Minibinder design against an EAL domain-containing protein

This site asks a binder to cover greasy side chains and exposed strand backbone while accommodating the charged residues around them. Burying nonpolar surface is favorable, but any polar group buried along with it needs a new partner to replace water. The target is an EAL domain-containing protein from an unclassified Pseudoalteromonas, and the binder is an 88-residue minibinder. All structures and binding effects here come from computation, not measurement.

Target sequence: MYEIIRALENDDIEVFYQPQVKLRNRKLVCVEALCRLQHPSLGLISPDKFIDKSEETDLIFHLTLNVIDKASTDWVAWYNQGIDITLSIYISPYVLKFSEFTDLFLTKVAELNITKNKIFLEVTESIIVDNYEVELEALSRLAIKGVTHGNTK

Starting binder: MSAIAFIQEVIEIIPFDDDDWLTMEFRSERGPNVYEATVIATPAGGPPSSTVYEALYDKKSDSYIVYVYDVDDDDDDDDLDFKEIYRR

A model of the two together, with the target as the first chain:
Amino acid sequence: MYEIIRALENDDIEVFYQPQVKLRNRKLVCVEALCRLQHPSLGLISPDKFIDKSEETDLIFHLTLNVIDKASTDWVAWYNQGIDITLSIYISPYVLKFSEFTDLFLTKVAELNITKNKIFLEVTESIIVDNYEVELEALSRLAIKGVTHGNTK
Amino acid sequence: MSAIAFIQEVIEIIPFDDDDWLTMEFRSERGPNVYEATVIATPAGGPPSSTVYEALYDKKSDSYIVYVYDVDDDDDDDDLDFKEIYRR
């Protein structure tokens, strides 16, 4: 908890990317955005150390928005340099409980003039299986806009 | 160059087969003046021995070096932890 608040206040959230490559022609096709927290003494802290705690509060919402802002800004810079790749951002299903999330995300994509089939939100399936009205509405709106791939592995 | 353009060039340099598994990670462009990428190539069929590469790009000079990490090298020897395989 404290480490997440400190990182948000100090802009110590870093985005790392995991490339996905077609090995036959060695072409980069997608990057998956990964969140890391910069800690003064522990170095980079991976999500498995802080995600569960952030999901218990509204911190997961703020973390996710920060990652989206950084990753979409990076994507626009790459696209302007002629690099045409897909960006995937993993989000917790708890983020979908925040009613403003979908509108903020779609507004961000529109403001940056990002083609809708180039940025994807990946959501794990285990928590959304239950019939949660807010999360289901958010997923439906995102699916209509072509933003999510669903929750496959 | 951007971090993605750098990673694309590293991918073209690394000697791997179509059947290899690649695990890669790099920092966003908002990091330090240097892009750092670690690439792990694991032979198909499982992980007997993986080859680890490290690539460092200097934004100021627009240049980079790719190293292979020699895991079987003598760690007691100061000189040979990494071997340069490419420089641009």
């Amino acid at each position: 908890m404290y480490e997440i608040i400190r990182a948000l206040e100090n802009d110590d959230i870093e985005v790392f990317y995991q490339p996905q490559v077609k090995l036959r022609n060695r072409k980069l096709v997608c990057v998956e955005a990964l969140c890391r927290l910069q800690h003064p003494s522990l170095g980079l802290i991976s999500p498995d150390k802080f995600i569960d705690k952030s999901e218990e509060t509204d911190l997961i919402f703020h973390l996710t928005l920060n990652v989206i802002d950084k990753a979409s800004t990076d994507w626009v810079a790459w696209y302007n340099q002629g690099i045409d790749i897909t960006l995937s951002i993993y989000i917790s299903p708890y983020v979908l409980k925040f009613s403003e999330f979908t509108d903020l995300f779609l507004t961000k994509v529109a403001e940056l003039n990002i083609t809708k089939n180039k940025i994807f939100l990946e959501v794990t399936e285990s928590i959304i299986v239950d019939n949660y009205e807010v999360e289901l509405e958010a997923l439906s709106r995102l699916a209509i806009k072509g933003v999510t791939h669903g929750n496959t592995k | 160059m951007s971090a993605i353009a750098f990673i694309q060039e590293v991918i073209e340099i690394i000697p791997f087969d179509d059947d290899d598994w690649l695990t890669m990670e790099f920092r966003s462009e908002r990091g330090p003046n240097v892009y750092e990428a670690t690439v792990i190539a694991t032979p198909a069929g499982g992980p007997p021995s993986s080859t680890v590469y490290e690539a460092l790009y200097d934004k100021k000079s627009d240049s980079y070096i790719v190293y292979v990490y020699d895991v079987d090298d003598d760690d007691d020897d100061d000189d040979l932890d990494f071997k340069e395989i490419y420089r641009r």

Each mutant is made from, and compared with, the best design so far, called the reference.

1. The mutant combines A to G at position 5, R to L at position 27, E to R at position 29 and R to F at position 30. Predicted binding is reduced, and the reference stays. In the reference, binder R27 forms a salt bridge with target E14, binder E29 hydrogen-bonds to target W78, and binder R30 to target K70 and T73. Binder A5 only grazes target I83. The mutant cannot be placed reliably. Losing polar partners is a plausible cause, but no single substitution can be blamed.

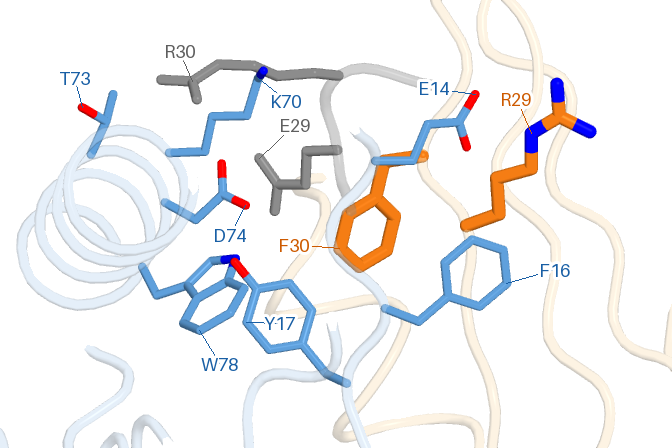
R to F at position 30 and E to R at position 29, overlaid on the reference pose near target K70, T73, D74 and W78, with old side chains gray, new ones orange and target residues blue. Only one of the repeated predictions is pictured each time, with dashes for its possible hydrogen bonds; the description keeps to bonds found in a majority of the models.

2. With Q to L at position 8, I to Q at position 13, E to M at position 25 and E to D at position 29, predicted affinity is lower than for the reference, which stays. Binder Q8 hydrogen-bonds to the backbone of target R26 and L28, and binder E25 pairs with target R36; leucine and methionine can do neither job. Aspartate shortens the reach toward target W78, while binder I13 has little contact to lose. No dependable pose emerges, and the effects cannot be separated.

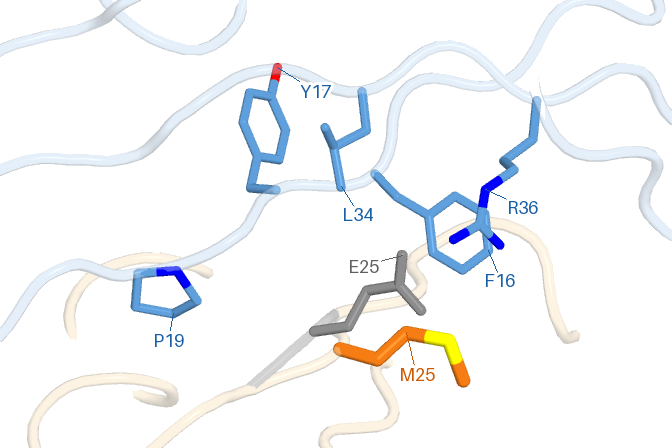
E to M at position 25, overlaid on the reference pose near target F16, L34 and R36.

3. Together, I to V at position 11, E to N at position 12, D to E at position 18 and G to D at position 46 are a predicted improvement. Binder V11 keeps the isoleucine's contacts with target V21 and R26, and position 12 still just brushes R26. Binder E18 lies against target L23, where the aspartate lay against R24, and position 46 has no lasting contact. Binder I7 and Q8 gain packing on target L28, suggesting a better-seated first helix, though the credit belongs to the set. This mutant becomes the reference.

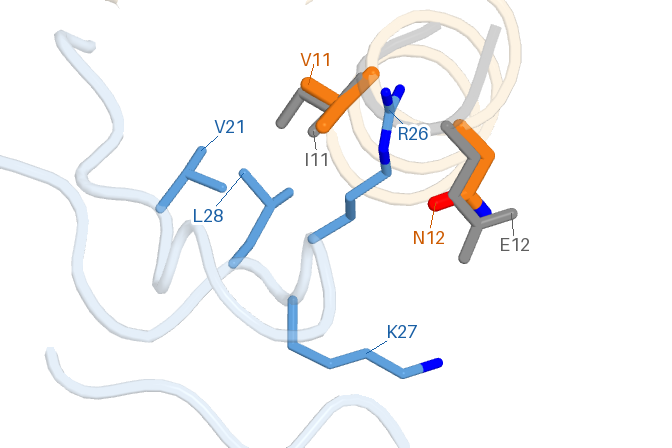
I to V at position 11 and E to N at position 12, beside target V21, R26 and L28.

4. Changing E to V at position 25 should make binding much weaker, so the reference stays. The glutamate rests on target F16 and forms a salt bridge with target R36. Valine is short, branched and uncharged, and the mutant has no reliable pose. The charge pair probably helps anchor this loop.

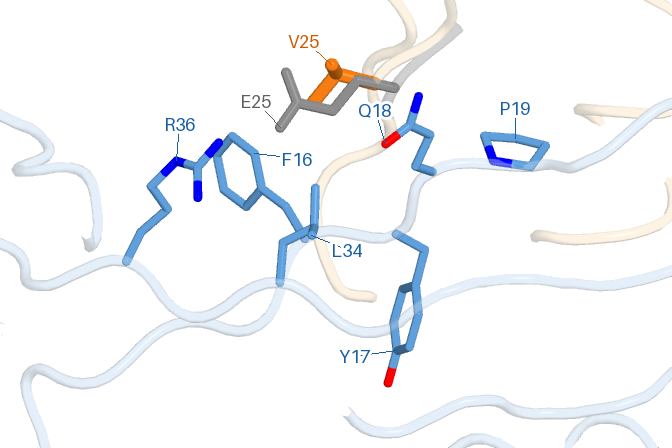
E to V at position 25, near target F16, L34 and R36.

5. With N to L at position 12, the mutant is predicted to bind worse and is dropped. The asparagine makes only glancing contact with target R26, so the contacts do not explain why leucine leaves the pose uncertain. This largely free position may prefer a polar side chain.

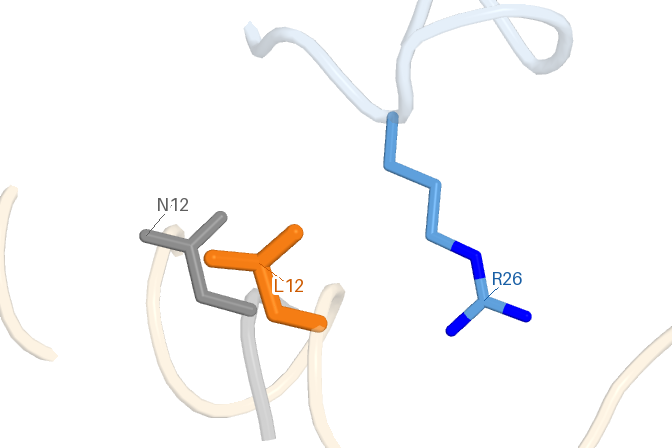
N to L at position 12, beside target R26.

6. After A to M at position 5, predicted binding is essentially unchanged, and the reference stays. Methionine packs against target I83, which alanine scarcely reaches, but binder F26 loses contact with target W78. The added nonpolar contact brings no apparent net benefit.

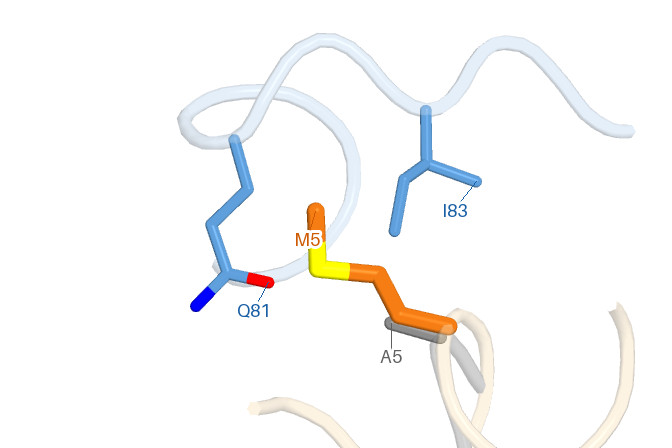
A to M at position 5, near target Q81 and I83.

7. For Q to L at position 8 alone, computed affinity is far lower, and the reference stays. The glutamine lies against target L28 and hydrogen-bonds to the backbone of target R26 and L28. Leucine offers similar bulk without the amide, and no convincing complex forms. Those hydrogen bonds likely hold the helix in register, and their loss may also have hurt mutant 2.

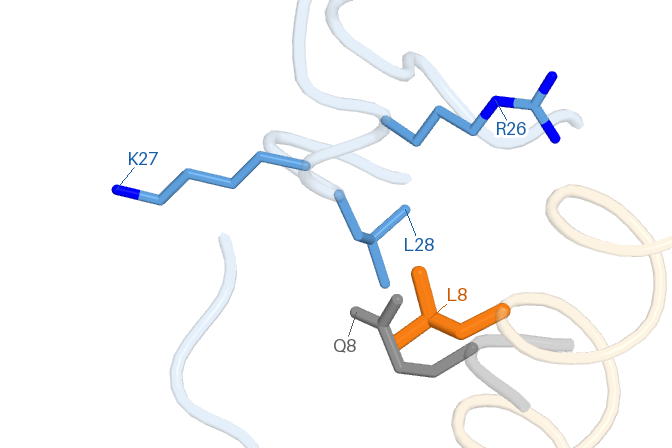
Q to L at position 8, beside target R26, K27 and L28.

8. F to E at position 16 is a large predicted setback and is dropped. The binder's ring packs against target L23 and R26, while its backbone hydrogen-bonds to R26. Glutamate might seem a natural partner for arginine, yet the mutant finds no settled pose. The spot probably needs nonpolar cover for the leucine and the arginine's carbon chain.

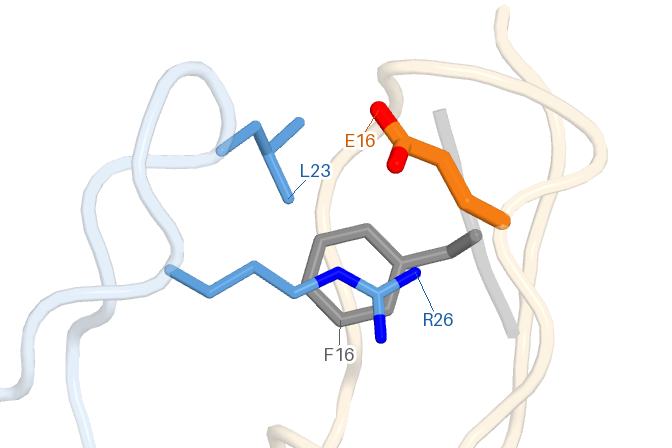
F to E at position 16, near target L23 and R26.

9. Changing F to M at position 16 should leave binding about the same, and the reference stays. Methionine keeps both the packing on target L23 and R26 and the backbone hydrogen bond. Taken with the glutamate result, this suggests that nonpolar bulk matters more than an aromatic ring.

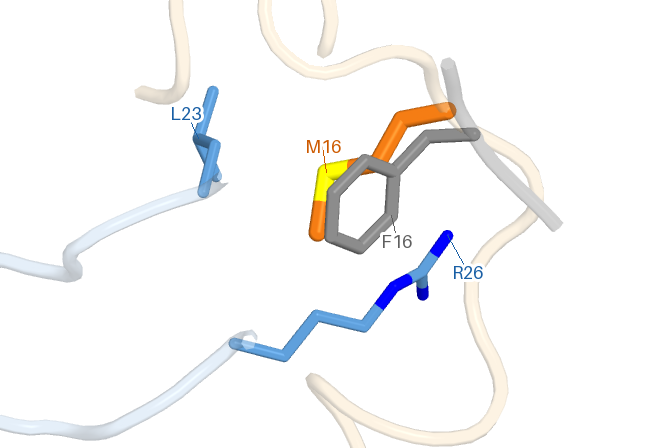
F to M at position 16, near target L23 and R26.

10. With R to H at position 27, the mutant is predicted to bind much like the reference, which stays. Histidine replaces the salt bridge to target E14 with a hydrogen bond and still rests on target F16. A full positive charge seems unnecessary here.

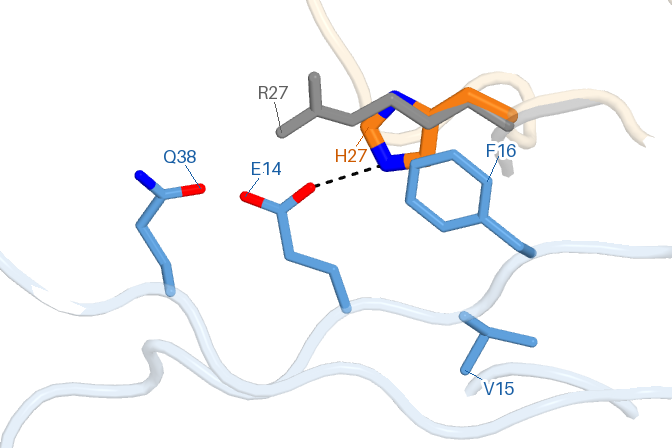
R to H at position 27, near target E14 and F16.

11. After R to P at position 27, predicted binding improves, and this mutant becomes the reference. Proline gives up the bond to target E14 but packs on target F16, as arginine and histidine do. Its ring restricts the backbone and may preorganize the loop between binder residues 26 and 28, both of which hydrogen-bond to the target's strand backbone.

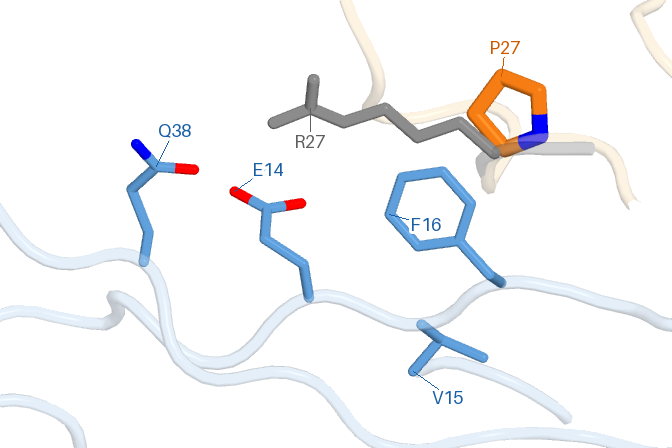
R to P at position 27, near target E14, V15 and F16.

12. For V to A at position 52, predicted affinity is lower, and the reference stays. Neither side chain on this binder strand has a stable target contact. Even so, binder E25 loses its salt bridge with target R36, binder Q8 its packing on target L28, and binder F26 its packing on target P19, which binder I7 now touches. The valine may support the fold that presents these residues.

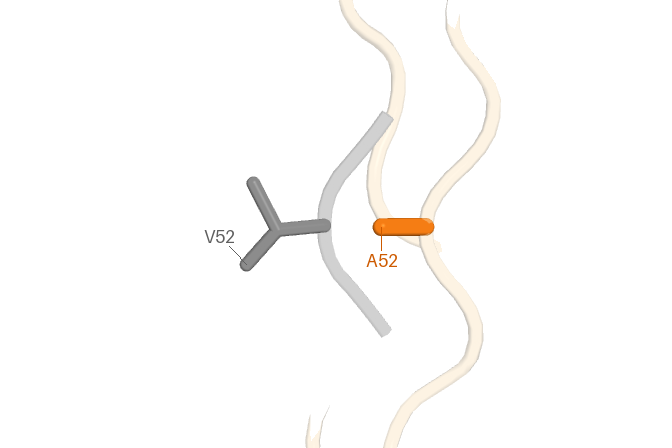
V to A at position 52, with no target residue close enough to draw.

13. S to N at position 2 is a predicted setback and is dropped. Asparagine keeps the hydrogen bond to target Q81 and adds packing on Q81 and I83. Elsewhere, binder I4, E18 and E29 lose packing on target L28, R24 and D74, respectively. The larger side chain may nudge the binder out of place.

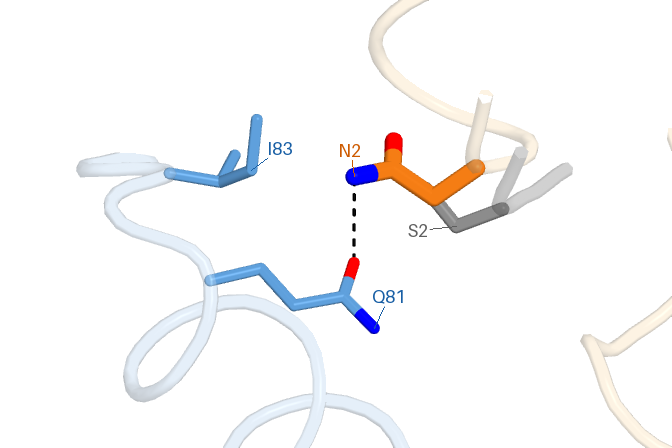
S to N at position 2, beside target Q81 and I83.

14. Changing S to G at position 28 should tighten binding, and this mutant becomes the reference. Glycine keeps the backbone hydrogen bond to target V15 but gives up serine's packing on V15 and its bond to target D74. Neighboring binder E29 gains packing on target A77 and a hydrogen bond to Q81, perhaps because glycine lets the loop bend toward that helix. The predicted gain comes despite binder I4 losing contact with target L28 and binder F16 losing its backbone bond to target R26.

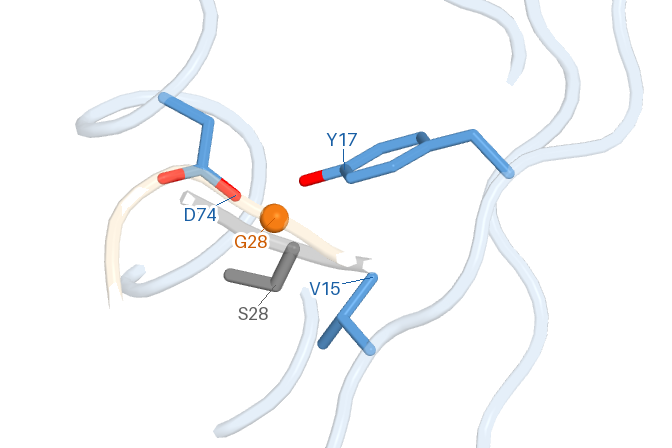
S to G at position 28, near target V15, Y17 and D74.

15. With W to E at position 21, the mutant is predicted to bind better and becomes the reference. Neither residue touches the target consistently, and binder E18 loses a salt bridge with target R24, so the contacts do not account for the gain. An effect on the binder's own strand is possible.

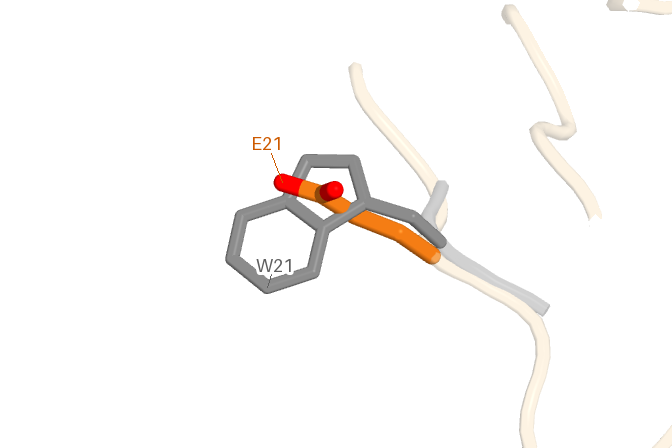
W to E at position 21, with no target residue close enough to draw.

16. After D to T at position 17, predicted binding is about unchanged, and the reference stays. Both residues only skim target L23. Binder E18 and D19 gain salt bridges with target R24 and K153, and the backbone of binder L22 bonds to target N151, while binder R30 loses packing on target K70. These rearrangements yield no clear advantage.

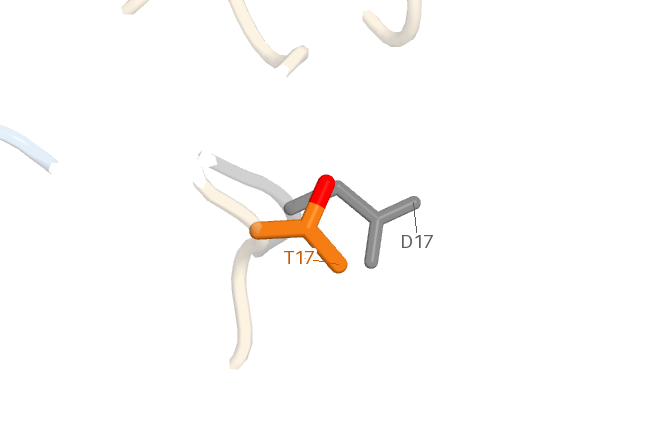
D to T at position 17, with no target residue close enough to draw.

The best design is mutant 15, which carries V11, N12, E18, E21, P27, G28 and D46. It is predicted to bind far better than the starting binder, with a confidently modelled interface.

Final binder: MSAIAFIQEVVNIIPFDEDDELTMEFPGERGPNVYEATVIATPAGDPPSSTVYEALYDKKSDSYIVYVYDVDDDDDDDDLDFKEIYRR

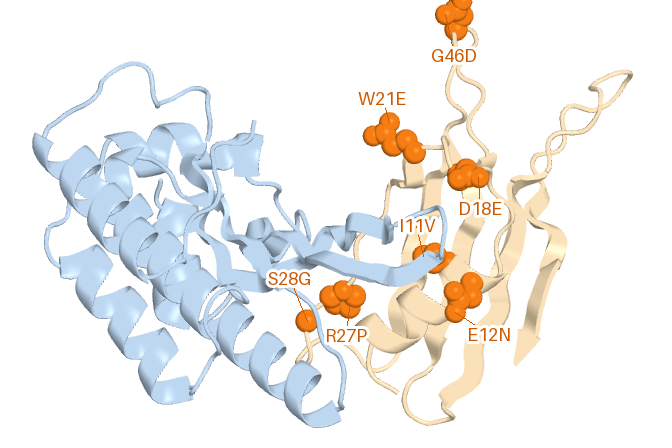
The final complex, with the target pale blue, the binder pale orange and side chains that differ from the start as orange spheres.

The predictions favor a binder that combines nonpolar cover with well-placed polar anchors. In the first helix, binder I4 covers target W78, I83 and I85, binder I7 meets target L28, and binder V11 meets target V21 and R26. Position 8 favors glutamine, which can bond to the target backbone, and position 16 a large nonpolar side chain, F or M, against target L23 and R26.

Along the binder loop, the models favor glutamate at 25 for target R36, proline at 27 and glycine at 28. Binder F26 and G28 pair with the backbone of target Y17 and V15, and binder E29 reaches target W78 and Q81, although positions 26 and 29 are never varied alone. Away from the interface, the predictions prefer valine to alanine at 52 and glutamate to tryptophan at 21. They argue against nonpolar replacements at 8, 12 and 25, a negative charge at 16, and enlarging the serine at 2.